# Antibody loops against a bacterial ArsR-type protein

The target is a bacterial HTH arsR-type domain-containing protein.

Target sequence: MTDEIKRGNAEGQFEKEQHLDEETLFVVSQTFKALSDPTRIRILNLLCTDEHSVNDIAEILDLSQSTVSHQLRFLKNLRLVKFRREGTTLYYSKDDDHIMNLLKQAIEHATHN

Starting antibody, with heavy (HC) and light (LC) chains each numbered sequentially: VH: QVQLVQSGAEVKKPGSSVKVSCKASGGSLNIRSISWVRQAPGQGLEWMGWINILAGEINYAQKFQGRVIITADESSNTAYMELNSLKSEDTAVYYCAKRLVTPVSSSSRNRYKLSSIWGQGTMVTVSS VL: DIVLTQTPLSLPVSLGDQASISCRSSQSLVNSDGTTDLHWYLQKPGQSPKLLIYKVSNRVSGVPDRFSGSGSGTDFTLKISRVEAEDLGVYFCSQRNSDARRTFGAGTKLELK

A model of the two together, with the target as the first chain:
Amino acid sequence: MTDEIKRGNAEGQFEKEQHLDEETLFVVSQTFKALSDPTRIRILNLLCTDEHSVNDIAEILDLSQSTVSHQLRFLKNLRLVKFRREGTTLYYSKDDDHIMNLLKQAIEHATHN
Amino acid sequence: QVQLVQSGAEVKKPGSSVKVSCKASGGSLNIRSISWVRQAPGQGLEWMGWINILAGEINYAQKFQGRVIITADESSNTAYMELNSLKSEDTAVYYCAKRLVTPVSSSSRNRYKLSSIWGQGTMVTVSS
Amino acid sequence: DIVLTQTPLSLPVSLGDQASISCRSSQSLVNSDGTTDLHWYLQKPGQSPKLLIYKVSNRVSGVPDRFSGSGSGTDFTLKISRVEAEDLGVYFCSQRNSDARRTFGAGTKLELK
């Protein structure tokens, strides 16, 4: 096989068929990056069972509210969490049962023998 | 038998340093989030600082900023508080303390139950 | 830092009396979700402090119902309806702010007349 074809010079090499488009690949990649952080894992695990305010999460995990808020904003942008507004307070909850199920499987794998 | 066990009493000279250890033992108790509080003889409680290694957060009370170093070693389940440039005013019992939080799934307003666990205290005496 | 002012500093009682201890904060302790991270500790002679009441009015498991907490904003009260010998010691109020920083009141010594 020639180096020209293998190195994918711009015009002679292109992707013919993909089972996942680029936008989907990006979202999947970013979702796994989000799930790789211990703080975000603990936040998501809390939100699996009930909604919580920023203060609730900060109290339960013993974190500053600013840290919790930054993490929730990141998770919301990836559609892993959602919120509802009640007055001036935002209550966060899980957005996607599929991702929460993936997290549960990963936790079971880590604790299973 | 879940407890925080601290290192023994110390006698120090002014200008020296002390490093107090706090080991979590029994059950699944961890040192991921630990506060340090001191109490001079006959005085009240004084918060020194706190560490949460989950997020890498550390905060020190302004009074101790620059003199206190709080660390934690997850592999040995032990936290440490080091106080430098000791003065006679630093004579106190030093406590480590941890919040114990149990989330509660409920329609009520109570979303968790809180309790605390404190070490037995470490007397540090600073005298010339 | 948030200053907590306790009154009285010494409270002599007879067993069976009602006792009332005040804690005043230099600023409002109300979080955006309406909760308040104001707590009460008891330190018995020769012992480490123990949490009695958290978030103004919630008793820790095992704390007798003769202990009650109340208040809002900047003014908080701990009441003991019928003082028993095991209740003697020093009571501290404490707060946890949005940065997970804490302060304590100076303490109120509950002692026999």

All structures and outcomes here are computed predictions, and binding was never measured.

## CDR-H3 and CDR-H2

Q: Round 1 swaps HC Tyr112 to Asp in CDR-H3. The tyrosine hydrogen-bonds to target Glu59 and packs against it and Ile60. What follows?

A: The variant is predicted to bind more weakly. Aspartate only grazes Ile60, and it probably suffers both from losing the ring and from bringing negative charge near Glu59.

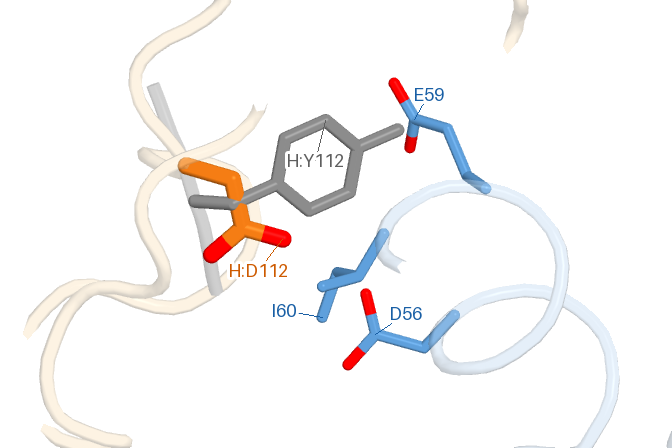
HC Tyr112 to Asp, with the old side chain gray, the new one orange, and target Asp56, Glu59 and Ile60 blue. Throughout, dashed lines are the polar contacts of just the one model drawn; the description keeps to bonds found in a majority of the models.

Q: Round 2 pairs HC Leu54 to Gln with HC Arg111 to Lys. The leucine, in CDR-H2, rests on target Pro38 and Arg42, and its backbone bonds to Thr39. The arginine salt-bridges Asp50, bonds to the Glu51 backbone and packs on His52 and Asp56. How does the pair fare?

A: It is computed to be favorable and becomes the working design. Glutamine keeps the Pro38 contact and hydrogen-bonds to Arg42, while lysine keeps the bridge and packing. The Thr39 and Glu51 bonds go. A polar partner may suit Arg42, though this round cannot separate the swaps.

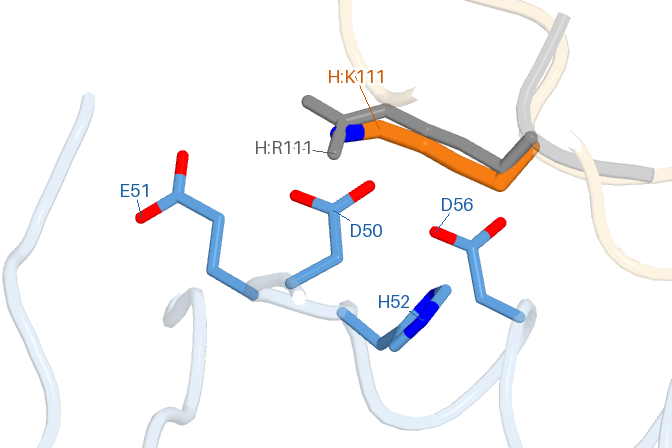
HC Arg111 to Lys beside target Asp50, Glu51, His52 and Asp56.

Q: HC Tyr112 now simply packs against target Glu59 and Ile60. What does HC Tyr112 to Phe do in round 3?

A: Predicted binding hardly moves, so tyrosine stays. Phenylalanine packs on the same residues, suggesting that the ring matters more than the hydroxyl.

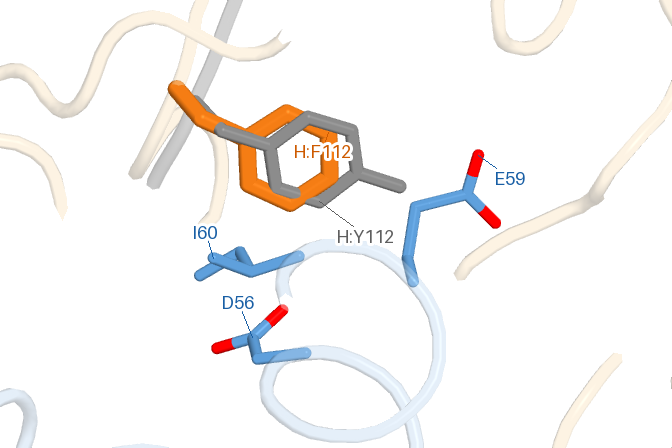
HC Tyr112 to Phe near target Asp56, Glu59 and Ile60.

Q: Round 4 tries HC Glu57 to Thr in CDR-H2. The glutamate lies against target Ser64 and hydrogen-bonds to its backbone, its side chain and Thr67. What happens?

A: The swap is computed to be strongly unfavorable. Threonine makes no lasting target contact, probably lacking the reach and the carboxylate to accept those bonds.

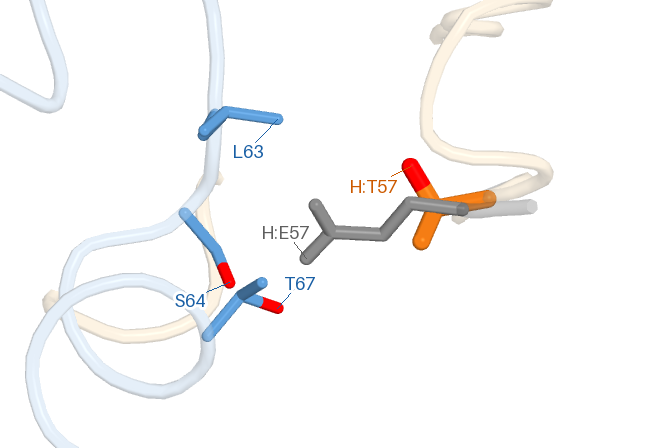
HC Glu57 to Thr beside target Leu63, Ser64 and Thr67.

## CDR-L1 and the heavy-chain loops

Q: In CDR-L1, the backbone of LC Ser32 hydrogen-bonds to target Thr89. What comes of round 5, LC Ser32 to Gly?

A: The outcome is computed to be neutral, and serine is retained. Glycine makes the same bond, which needs no side chain.

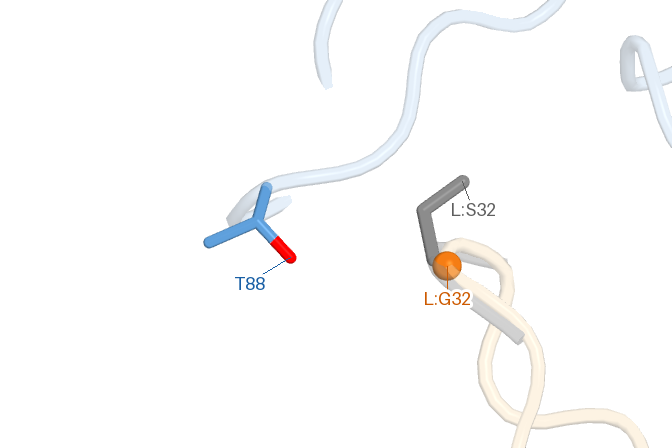
LC Ser32 to Gly near target Thr88.

Q: Round 6 swaps HC Glu57 to Tyr, again replacing the partner of target Ser64 and Thr67. How does a ring fare here?

A: Weaker binding is predicted. Tyrosine packs on Ser64 but forms none of glutamate's hydrogen bonds, so size alone seems insufficient.

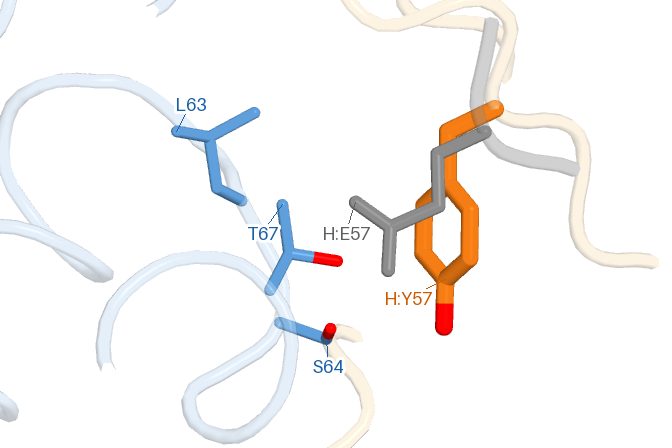
HC Glu57 to Tyr beside target Leu63, Ser64 and Thr67.

Q: HC Arg32, in CDR-H1, sits close to target Arg42. What is the effect of HC Arg32 to Tyr in round 7?

A: This version is predicted to bind more tightly and takes over as the working design. Tyrosine packs on Arg42, plausibly replacing repulsion between positive charges with a useful contact. LC Arg102 also gains a salt bridge to target Asp62.

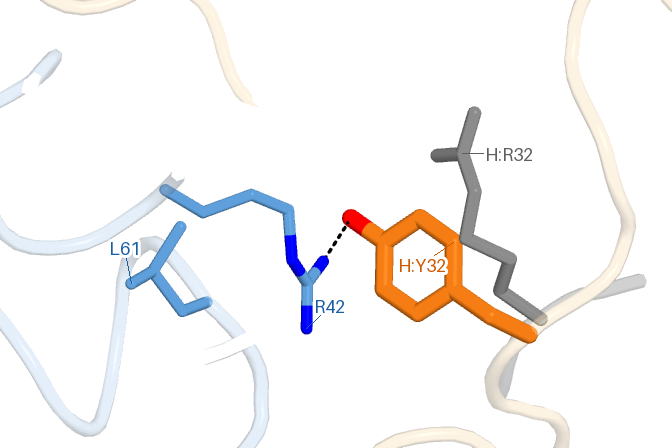
HC Arg32 to Tyr beside target Arg42 and Leu61.

Q: Round 8 combines HC Ala55 to Ser with HC Val101 to Arg. The alanine brushes target Thr39 and Leu63, and the valine, in CDR-H3, packs on Ile60. What results?

A: Binding is predicted to be much weaker. Serine remains peripheral and arginine still meets Ile60, but HC Pro103 leaves target Leu46 and HC Lys111 loses its bridge to Asp50. A long, charged residue may disturb this hydrophobic patch, although neither swap was tried alone.

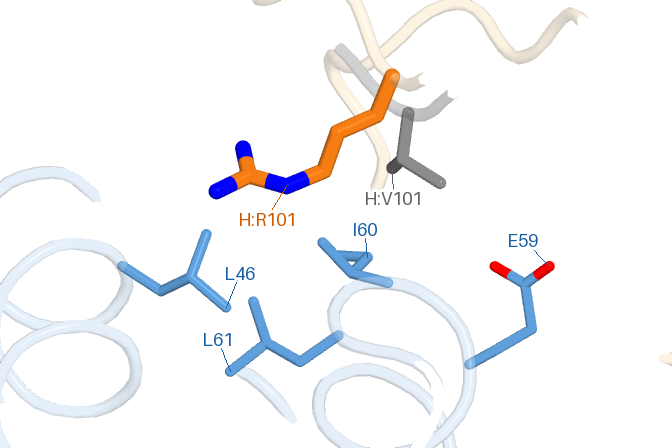
HC Val101 to Arg among target Leu46, Glu59, Ile60 and Leu61.

Q: HC Ser106, in CDR-H3, only skims target Asp50. What does round 9, HC Ser106 to Arg, bring?

A: Little changes in the prediction, and the swap is left behind. Arginine finds no stable partner, despite the nearby acid.

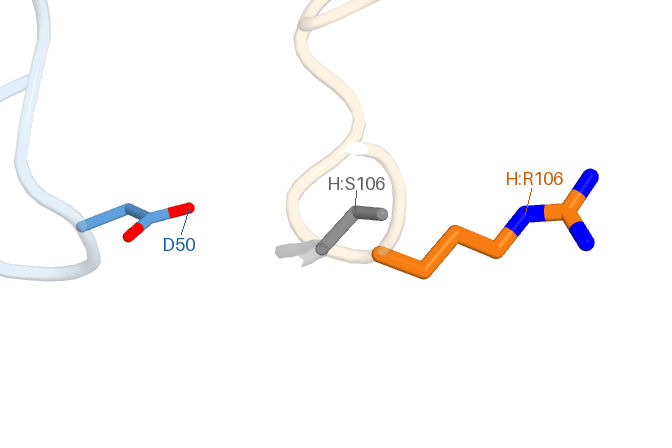
HC Ser106 to Arg near target Asp50.

## CDR-L3 and CDR-L1

Q: Round 10 swaps LC Ala100 to Tyr in CDR-L3, where alanine lightly touches target Leu63 and Ser64. What does the larger residue do?

A: It is computed to be unfavorable. Tyrosine hydrogen-bonds to Asp62 and packs along Asp62, Leu63 and Ser64, but HC Arg99 stops packing on Asp62 and HC Pro103 on Leu46. The ring may crowd its neighbors, though the contacts give no clear explanation.

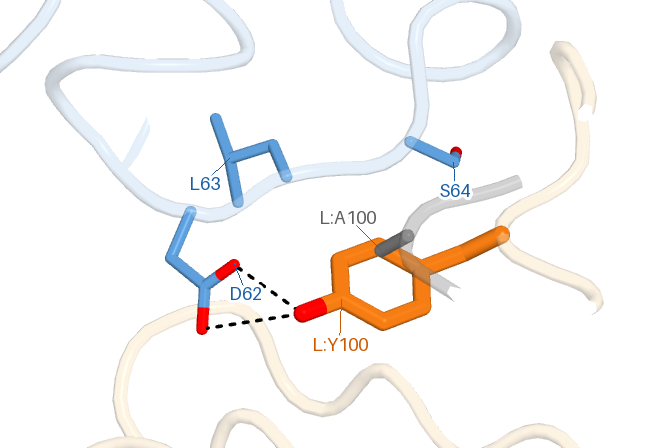
LC Ala100 to Tyr beside target Asp62, Leu63 and Ser64.

Q: LC Asp37, in CDR-L1, lies against target Glu59, another acid. How does LC Asp37 to Ser turn out in round 11?

A: Tighter binding is predicted, and serine joins the working design. It hydrogen-bonds to Glu59, probably turning repulsion into attraction. HC Arg109 also picks up a salt bridge to target Asp56 and packs on Tyr91.

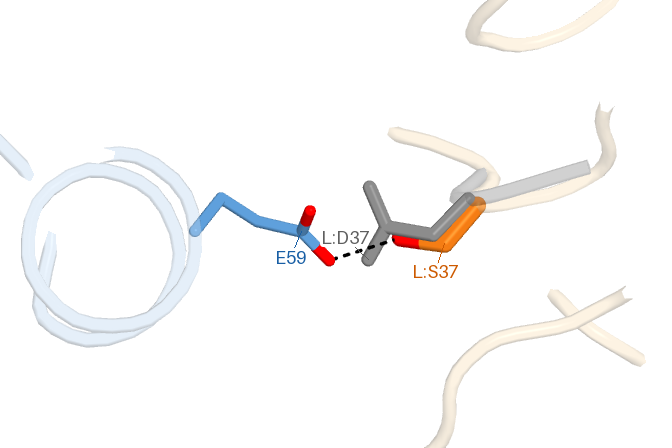
LC Asp37 to Ser beside target Glu59.

Q: Round 12 tries LC Ser37 to Phe, replacing that hydrogen-bond partner of target Glu59. What follows?

A: The variant is predicted to bind more weakly. Phenylalanine packs on Asn55 and Glu59 but cannot make serine's bond, and LC Thr35 loses its bond to Asn55. This spot appears to prefer a small, neutral donor.

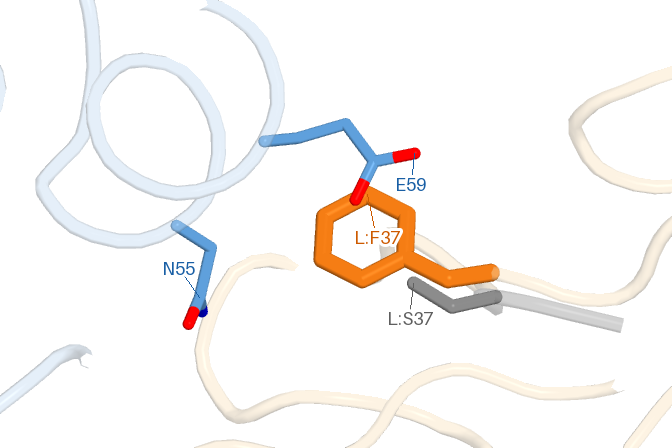
LC Ser37 to Phe beside target Asn55 and Glu59.

## Around the target's acidic face

Q: HC Ser107, in CDR-H3, has no persistent target contact. What happens with HC Ser107 to Arg in round 13?

A: The swap is computed to be neutral and is not kept. Arginine also stays clear of the target, so its charge probably has little to act on.

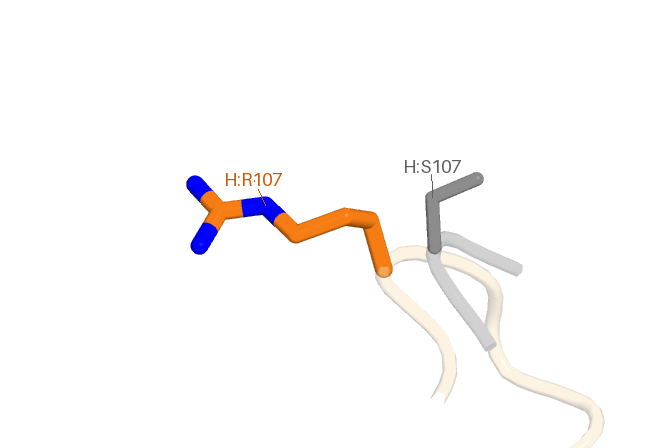
HC Ser107 to Arg, with no target residue close enough to draw.

Q: Round 14 joins HC Glu57 to Ser with LC Arg96 to Lys. The glutamate bonds to target Ser64 and Thr67. The arginine, in CDR-L3, salt-bridges Glu59 and Asp62, packs on Glu59 and bonds to the backbones of Ala58 and Leu63. How do these swaps fare?

A: Together they are computed to be strongly unfavorable. Serine loses hold of the target, while lysine keeps the bridges but drops the packing and backbone bonds. Earlier rounds make the loss of HC Glu57 a likely cause, leaving lysine's share unknown.

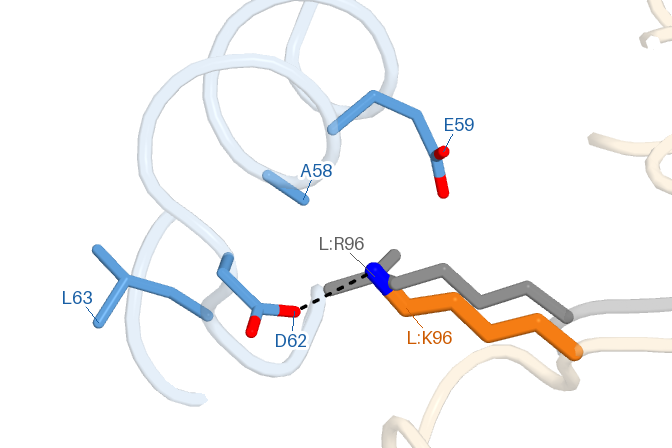
LC Arg96 to Lys among target Ala58, Glu59, Asp62 and Leu63.

Q: Round 15 makes the swaps HC Arg99 to His and LC Ser98 to His. The arginine salt-bridges target Glu59, bonds to its backbone and packs on Asp62. The serine packs on Gln65, with a bond between their backbones. What is the result?

A: Predicted binding is about the same, and neither swap is adopted. LC His98 preserves the Gln65 contacts, while HC His99 has no lasting partner. The contacts do not explain why that loss costs so little.

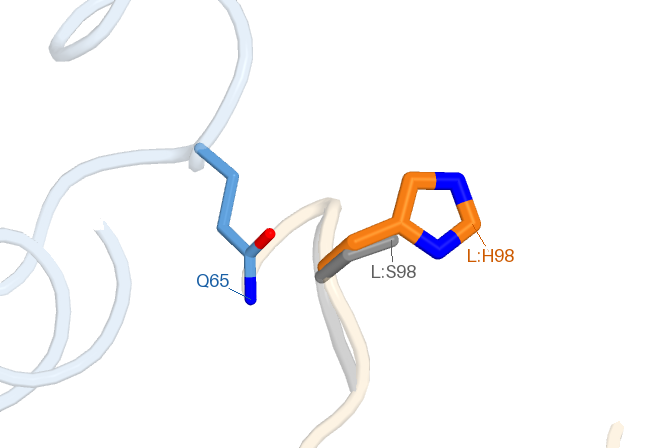
LC Ser98 to His beside target Gln65.

Q: HC Lys111 salt-bridges target Asp50 and packs on it, His52 and Asp56. What does HC Lys111 to Arg do in round 16?

A: The reversal is computed to be neutral, so lysine remains. Arginine makes similar contacts, although HC Arg109 lets go of Asp56 and Tyr91. Either base seems to serve, which suggests that HC Gln54 supplied the gain in round 2.

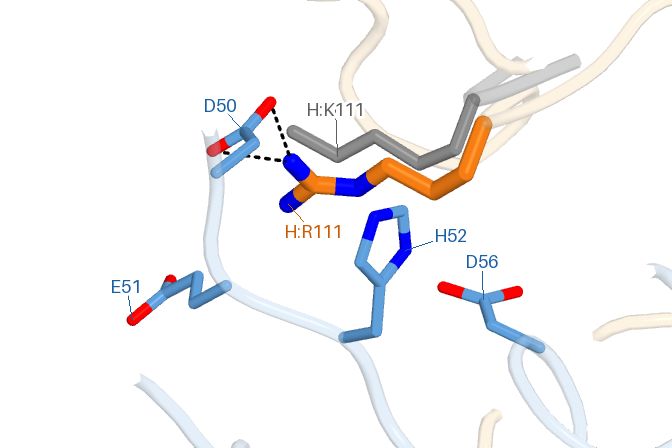
HC Lys111 to Arg beside target Asp50, Glu51, His52 and Asp56.

## The whole interface

The best design comes from round 11 and carries HC Arg32 to Tyr, HC Leu54 to Gln, HC Arg111 to Lys and LC Asp37 to Ser. It is predicted to bind much more tightly than the start, with a confidently modelled interface.

Its sequence: VH: QVQLVQSGAEVKKPGSSVKVSCKASGGSLNIYSISWVRQAPGQGLEWMGWINIQAGEINYAQKFQGRVIITADESSNTAYMELNSLKSEDTAVYYCAKRLVTPVSSSSRNKYKLSSIWGQGTMVTVSS VL: DIVLTQTPLSLPVSLGDQASISCRSSQSLVNSDGTTSLHWYLQKPGQSPKLLIYKVSNRVSGVPDRFSGSGSGTDFTLKISRVEAEDLGVYFCSQRNSDARRTFGAGTKLELK

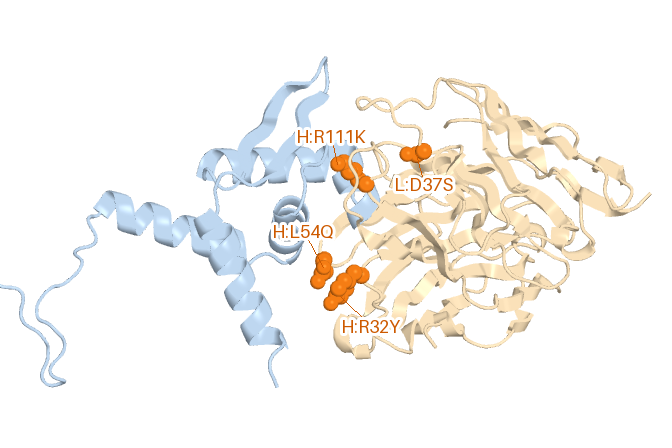
The final complex, with the target pale blue, the antibody pale orange and the changed side chains as orange spheres.

The predictions favor glutamate at HC 57, bonding to target Ser64 and Thr67. Around target Glu59 and Ile60, they favor an aromatic ring at HC 112 and a small, neutral donor at LC 37. Target Arg42 is best met by uncharged partners, here HC Tyr32 and Gln54, while Asp50 accepts lysine or arginine at HC 111.

The modelled interface also rests on LC Arg96 bridging target Glu59 and Asp62, HC Ser33, Trp50 and Asn52 bonding around Asp62, and HC Val101 and Pro103 covering Ile60 and Leu46. None of these was changed alone, so their individual importance is less certain.

The predictions argue against acids beside target Glu59, positive charge beside Arg42, and bulky rings at LC 37 or LC 100. Arginine at HC 106 or HC 107, where it finds no partner, offers no computed gain.